Interviewer: The target is the Smr domain of ribosome rescue factor SmrB from Buchnera aphidicola subsp. Acyrthosiphon pisum: IDLHGLTQHQAQQALGELITTCQKEKIFCAHIMHGHGKHILKKQTPFWLSQHPDIIAFHEAPKFFGSDAAIIVIIE

The starting nanobody is: QVQLQESGGGLVQPGGSLRLSCAASGFSSSSLFSSWVRQAPGEGREWVSDIFFGDDSTYYADSVKGRFTIARDNVKNTLYLLMDSLKSDDTAVYYCARDRGEYTGGLIRMYWGQGTQVTVSS

Designer: All structures and outcomes here are computed, not measured, and real binding may differ.

Interviewer: Numbering sequentially along each chain, what does p.Leu32Pro/p.Phe33Leu/p.Leu107Ile/p.Met110Phe do to the nanobody?

Designer: Predicted affinity decreases slightly. In CDR3, Leu107 touches the target's Leu18 and Ile27, whereas isoleucine, branching nearer the backbone, reaches only Ile27. Pro32 stays against target Phe65 and Phe110 against target Cys29, which Leu33 only grazes. New contacts form elsewhere, but binder Phe52 and Asp55 leave target Phe64.

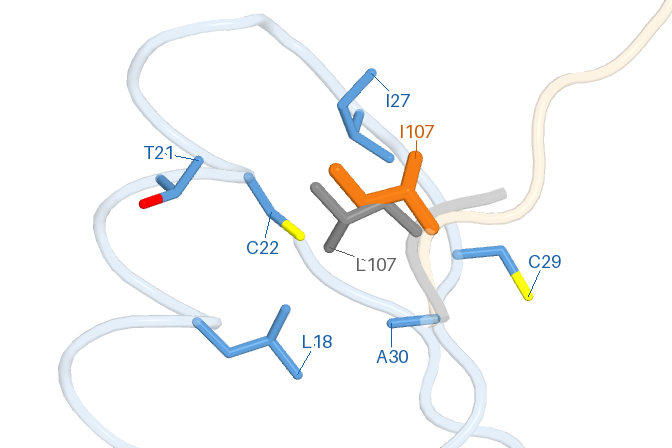
The p.Leu107Ile site, with the old side chain gray, the new one orange, and target residues including Leu18 and Ile27 blue. Only one of the repeated predictions is pictured each time, with dashes for its possible hydrogen bonds; the text goes by what most predictions agree on, which may be fewer bonds.

Interviewer: What about p.Phe52Ile/p.Gly105Pro/p.Leu107Pro?

Designer: It underperforms the starting design in silico. Pro105 keeps glycine's backbone hydrogen bond to target Ile1 and adds packing against Ile1 and Met33, while Pro107 adds target Cys22. In CDR2, however, the smaller Ile52 retains the target's His59 and Pro62 but gives up Phe64 and Ile72, and framework Trp47 loses target His59 and Ile74. Those losses may outweigh the gains.

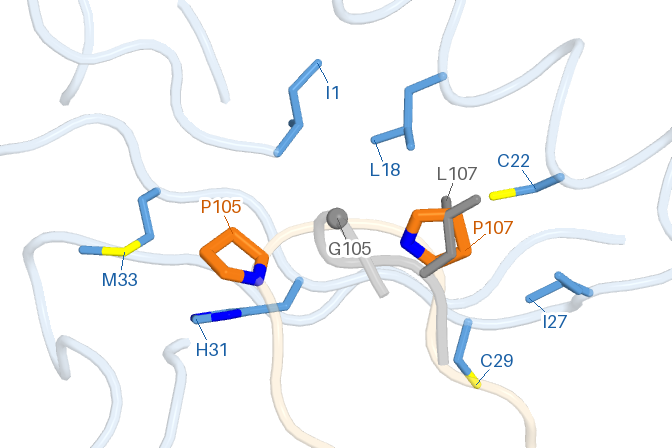
Mutations p.Leu107Pro/p.Gly105Pro beside target Ile1, Leu18, Cys22, Ile27 and Met33.

Interviewer: And p.Phe33Leu alone?

Designer: It is predicted to strengthen binding slightly and becomes the running best. This CDR1 phenylalanine rests against target Cys29, which leucine hardly reaches, so the contacts don't explain the gain.

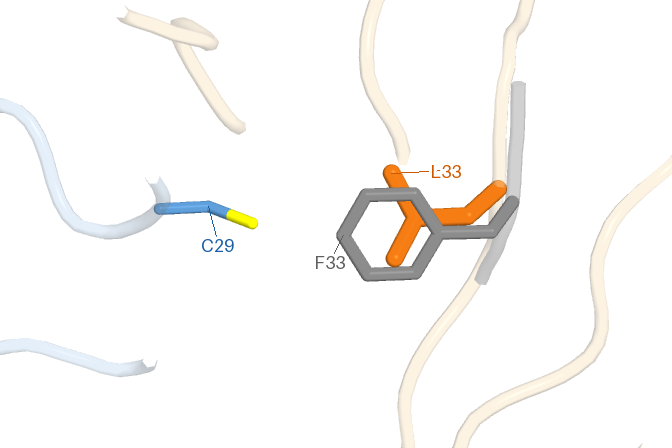
Mutation p.Phe33Leu beside target Cys29.

Interviewer: How does p.Leu32Trp/p.Gly105Trp compare with that?

Designer: Predicted affinity decreases. In CDR1, Trp32 keeps target Phe65 but trades Phe64 for Pro62 and Ile72. Trp105, for all its bulk, makes only the backbone bond to target Ile1 that glycine already offers. Binder Phe52 and Asp55 also lose target Phe64, and Leu107 loses target Leu18, suggesting that the large rings shift the fit.

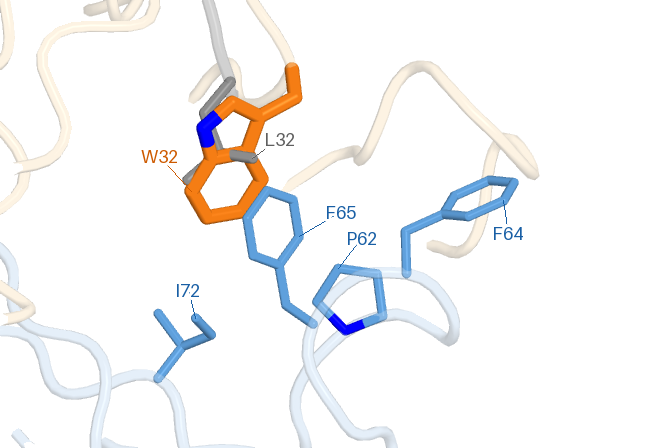
Mutation p.Leu32Trp with target Pro62, Phe64, Phe65 and Ile72.

Interviewer: What happens with p.Leu32Pro/p.Met110Phe?

Designer: Predicted affinity is essentially unchanged, so the running best stands. Each position loses a target neighbor: Pro32 keeps Phe65 without Phe64, and Phe110 keeps Cys29 without Phe28. New hydrogen bonds from binder Asp55 and Tyr59 to the target backbone, at Lys63 and Glu60 respectively, may compensate.

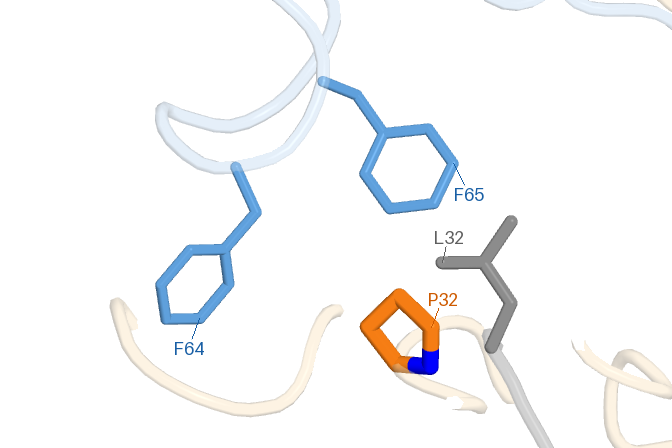
Mutation p.Leu32Pro near target Phe64 and Phe65.

Interviewer: And a larger ring in CDR2, p.Phe52Trp?

Designer: It roughly ties the running best in silico and is not kept. Tryptophan exchanges target His59 for Phe65 while retaining Pro62, Phe64 and Ile72. Binder Tyr59 and Tyr103 gain hydrogen bonds, but Leu32 loses target Phe64. It looks like an even trade.

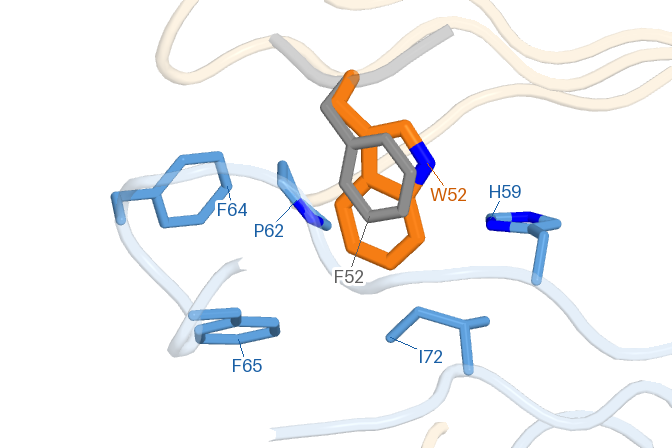
Mutation p.Phe52Trp among target His59, Pro62, Phe64, Phe65 and Ile72.

Interviewer: How does p.Ser28Thr/p.Phe52Ile/p.Gly105Pro/p.Met110Phe fare?

Designer: This variant is predicted to weaken binding greatly. Beforehand, binder Ser28 has no stable partner, Phe52 covers the patch around target Pro62, Gly105 bonds to target Ile1, and Met110 touches target Phe28 and Cys29. Afterward the nanobody cannot be placed reliably, so there are no new contacts to interpret.

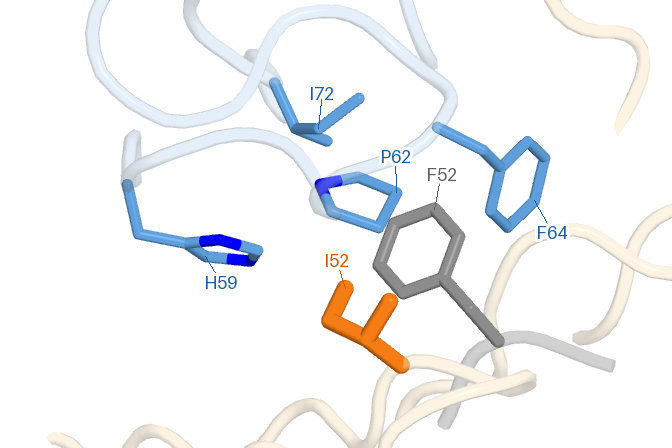
Mutation p.Phe52Ile with target His59, Pro62, Phe64 and Ile72.

Interviewer: What of p.Leu32Gln/p.Phe53Leu/p.Gly105Pro/p.Leu107Pro?

Designer: Predicted affinity increases, and all four mutations join Leu33 in the running best. Gln32 preserves contact with target Phe64 and Phe65, and binder position 53 has no steady partner either way. Pro105 again adds packing with target Ile1 and Met33, and Pro107 with target Cys22. Proline supplies nonpolar surface and restricts the backbone, which may suit a loop pairing with a target strand. But both prolines also appear in an earlier variant that underperforms, so their context seems to matter.

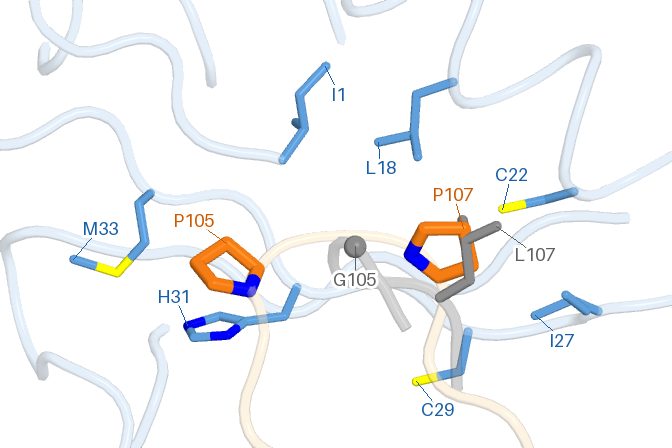
Mutations p.Leu107Pro/p.Gly105Pro with target Ile1, Leu18, Cys22, Ile27 and Met33.

Interviewer: On that background, what does p.Phe52Ile/p.Met110Phe do?

Designer: It outperforms the running best in silico and replaces it. Met110 here touches only target Phe28, while the phenylalanine ring spans Phe28 and Cys29. Ile52 keeps target Pro62 but loses His59 and Ile72. Elsewhere, binder Ser30 and Asp99 reach target Phe64 and Phe65 respectively, and Arg109 loses its salt bridge to target Glu25. With such mixed changes, neither mutation can take the credit alone.

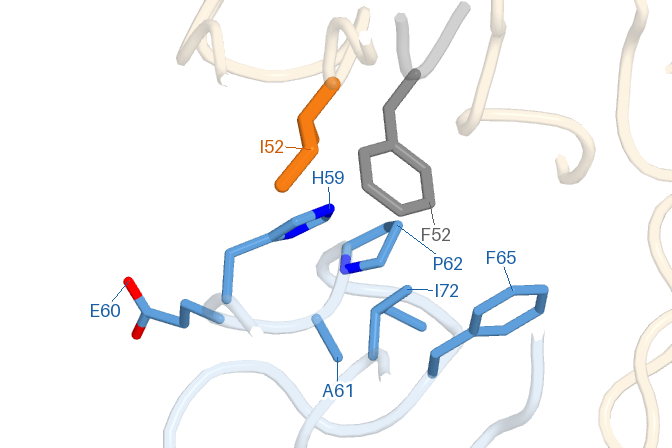
Mutation p.Phe52Ile near target His59, Pro62, Phe65 and Ile72.

Interviewer: And p.Gln32Pro/p.Leu33Tyr/p.Arg100Ser/p.Pro105Gly?

Designer: Predicted affinity decreases sharply, and no dependable complex emerges. In the running best, Gln32 touches target Pro62 and Phe64 and hydrogen-bonds to the Lys63 backbone. Leu33 meets target Ile72, and Pro105 lies against target Ile1, Asp2, His31 and Met33. Binder Arg100 has no consistent contact. Losing glutamine's amide or proline's ring could be costly, but the causes can't be separated.

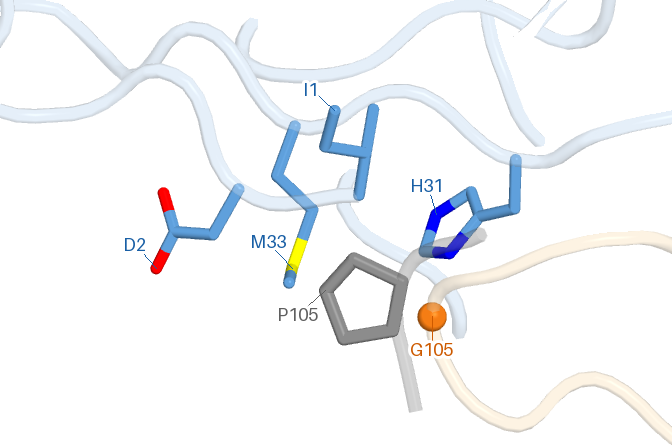
Mutation p.Pro105Gly beside target Ile1, Asp2, His31 and Met33.

Interviewer: What comes of p.Asp50Met/p.Ile52Tyr/p.Pro107Leu?

Designer: It is predicted to strengthen binding greatly, making it the running best. Met50 gives up aspartate's hydrogen bond to target His59 and settles against the nonpolar Ile74. Tyr52 now supplies a bond to that histidine, and its ring covers target His59, Pro62 and Phe65, where isoleucine reaches only Pro62. The restored Leu107 adds Thr21 on the target helix to Leu18, Cys22 and Ile27, and binder Arg109 regains its salt bridge. The CDR2 mutations may cooperate, one taking over the polar role while the other adds hydrophobic contact, though none of the three is isolated.

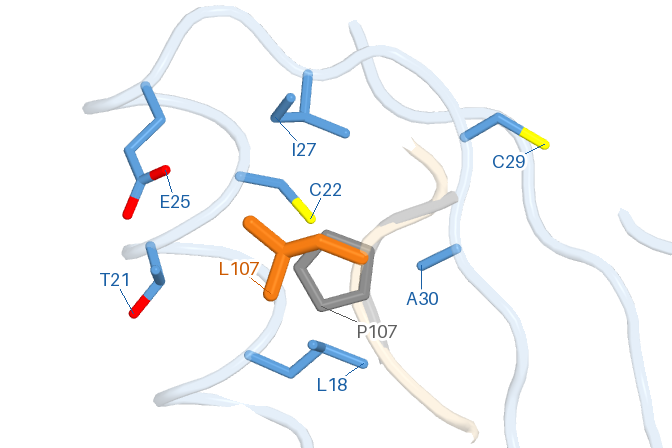
Mutation p.Pro107Leu among target Leu18, Thr21, Cys22 and Ile27.

Interviewer: How about p.Ile108Met/p.Arg109Tyr?

Designer: It underperforms by a wide margin in silico. Binder Ile108 pairs its backbone with target Cys29 and lies along Cys29, Ala30 and His31, while Arg109 pairs with the charge of target Glu25. Methionine is less inclined to form a strand, and tyrosine has no positive charge. Either could matter, but the variant's placement is too uncertain to tell.

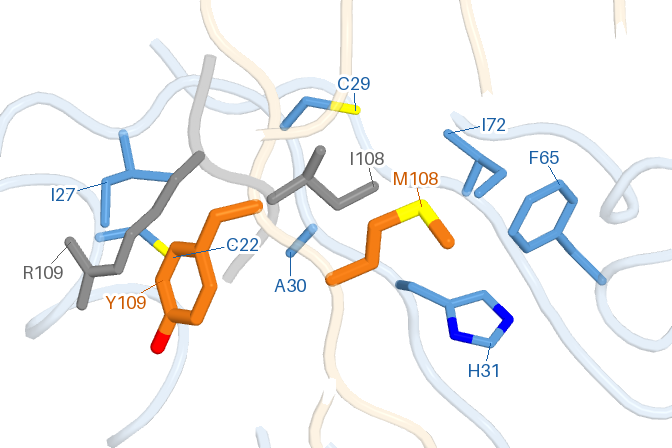
Mutations p.Ile108Met/p.Arg109Tyr with target Ile27, Cys29, Ala30 and His31.

Interviewer: And p.Tyr59Gln/p.Ile108Trp?

Designer: There is a slight decrease in predicted affinity. Gln59 in CDR2 touches target His59, as tyrosine does. Trp108 keeps isoleucine's contacts, adds a backbone bond to target Phe28, and extends to Phe65 and Ile72. Yet binder Ser35 and Trp47 come off target Phe28, and Gln32 off target Phe64. Extra contact at one position may come at the expense of others.

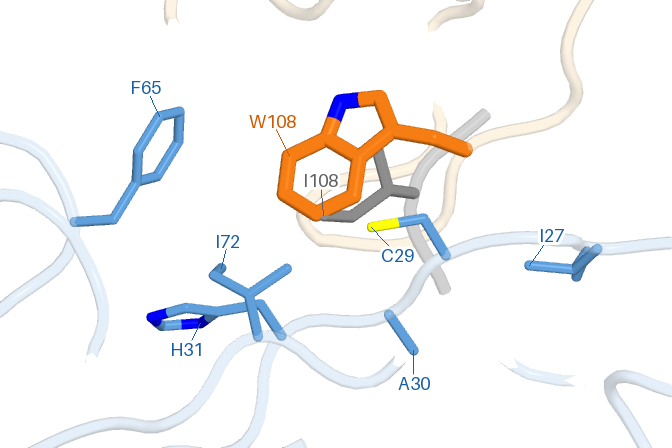
Mutation p.Ile108Trp beside target Cys29, Ala30, His31, Phe65 and Ile72.

Interviewer: What does p.Tyr52Ile/p.Phe110Leu give?

Designer: The pair is predicted to weaken binding substantially. It removes the Tyr52 hydroxyl and ring that engage target His59, along with the Phe110 ring over target Phe28 and Cys29. Smaller aliphatic side chains may fill these sites poorly, although no trustworthy arrangement is available to show it.

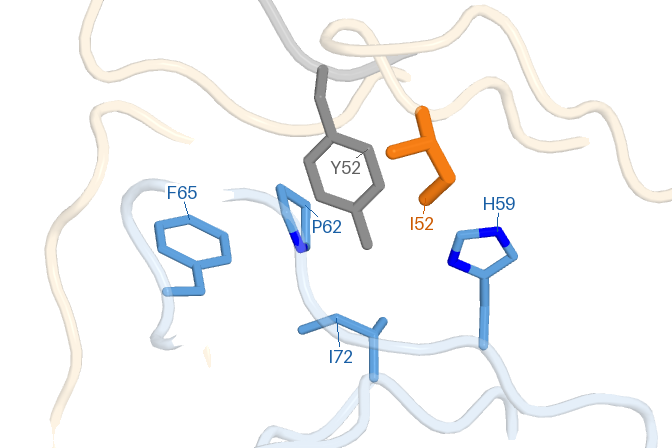
Mutation p.Tyr52Ile with target His59, Pro62, Phe65 and Ile72.

Interviewer: And p.Ser34Ala/p.Met50Asp/p.Tyr52Ile/p.Pro105Ile?

Designer: Predicted affinity decreases steeply, leaving the binding geometry unresolved. Binder Ser34 has no steady contact, but Met50 meets target Ile74, Tyr52 bonds to target His59, and Pro105 sits against target Ile1, His31 and Met33. Asp50 and Ile52 coexist in an earlier running best, so their return may not be the whole explanation.

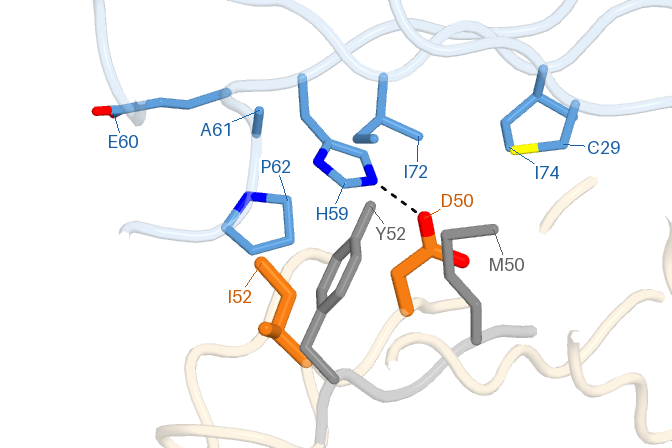
Mutations p.Tyr52Ile/p.Met50Asp near target His59, Pro62, Ile72 and Ile74.

Interviewer: Which design is best overall?

Designer: The one carrying p.Leu32Gln/p.Phe33Leu/p.Asp50Met/p.Phe52Tyr/p.Phe53Leu/p.Gly105Pro/p.Met110Phe. It far outperforms the start in silico, with a confidently predicted interface. Its sequence is: QVQLQESGGGLVQPGGSLRLSCAASGFSSSSQLSSWVRQAPGEGREWVSMIYLGDDSTYYADSVKGRFTIARDNVKNTLYLLMDSLKSDDTAVYYCARDRGEYTPGLIRFYWGQGTQVTVSS

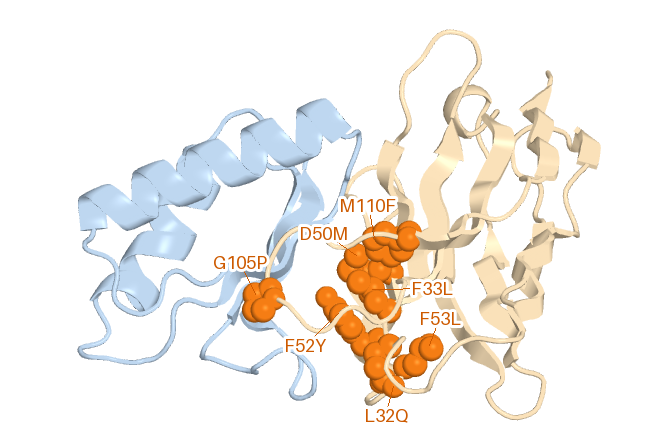
The whole final complex, with the target pale blue, the binder pale orange, and side chains that differ from the start as orange spheres.

Interviewer: So what does this target want from a binder?

Designer: The predictions favor a CDR3 that pairs backbone to backbone with it: binder Pro105, Gly106 and Ile108 with target Ile1, His31 and Cys29 respectively. Around that pairing, they favor proline's compact ring at 105, leucine at 107 against the target helix, isoleucine at 108, and a positive charge at 109 facing target Glu25. An aromatic ring at 110 joins binder Ser35, Val37, Trp47 and Trp112 around target Phe28, so the framework carries part of the interface too.

In CDR2, the favored combination is a nonpolar Met50 against target Ile74 and a Tyr52 that both covers and hydrogen-bonds to target His59. In CDR1, it is Gln32 along target Phe64 and Phe65, with leucine slightly preferred to phenylalanine at binder position 33.

The predictions disfavor tryptophans at 32 and 105 together, replacing Ile108 and Arg109 together, and removing both rings at 52 and 110. Most of these preferences come from combined mutations, so they may hold only in a similar context, and more contacts alone do not ensure higher predicted affinity.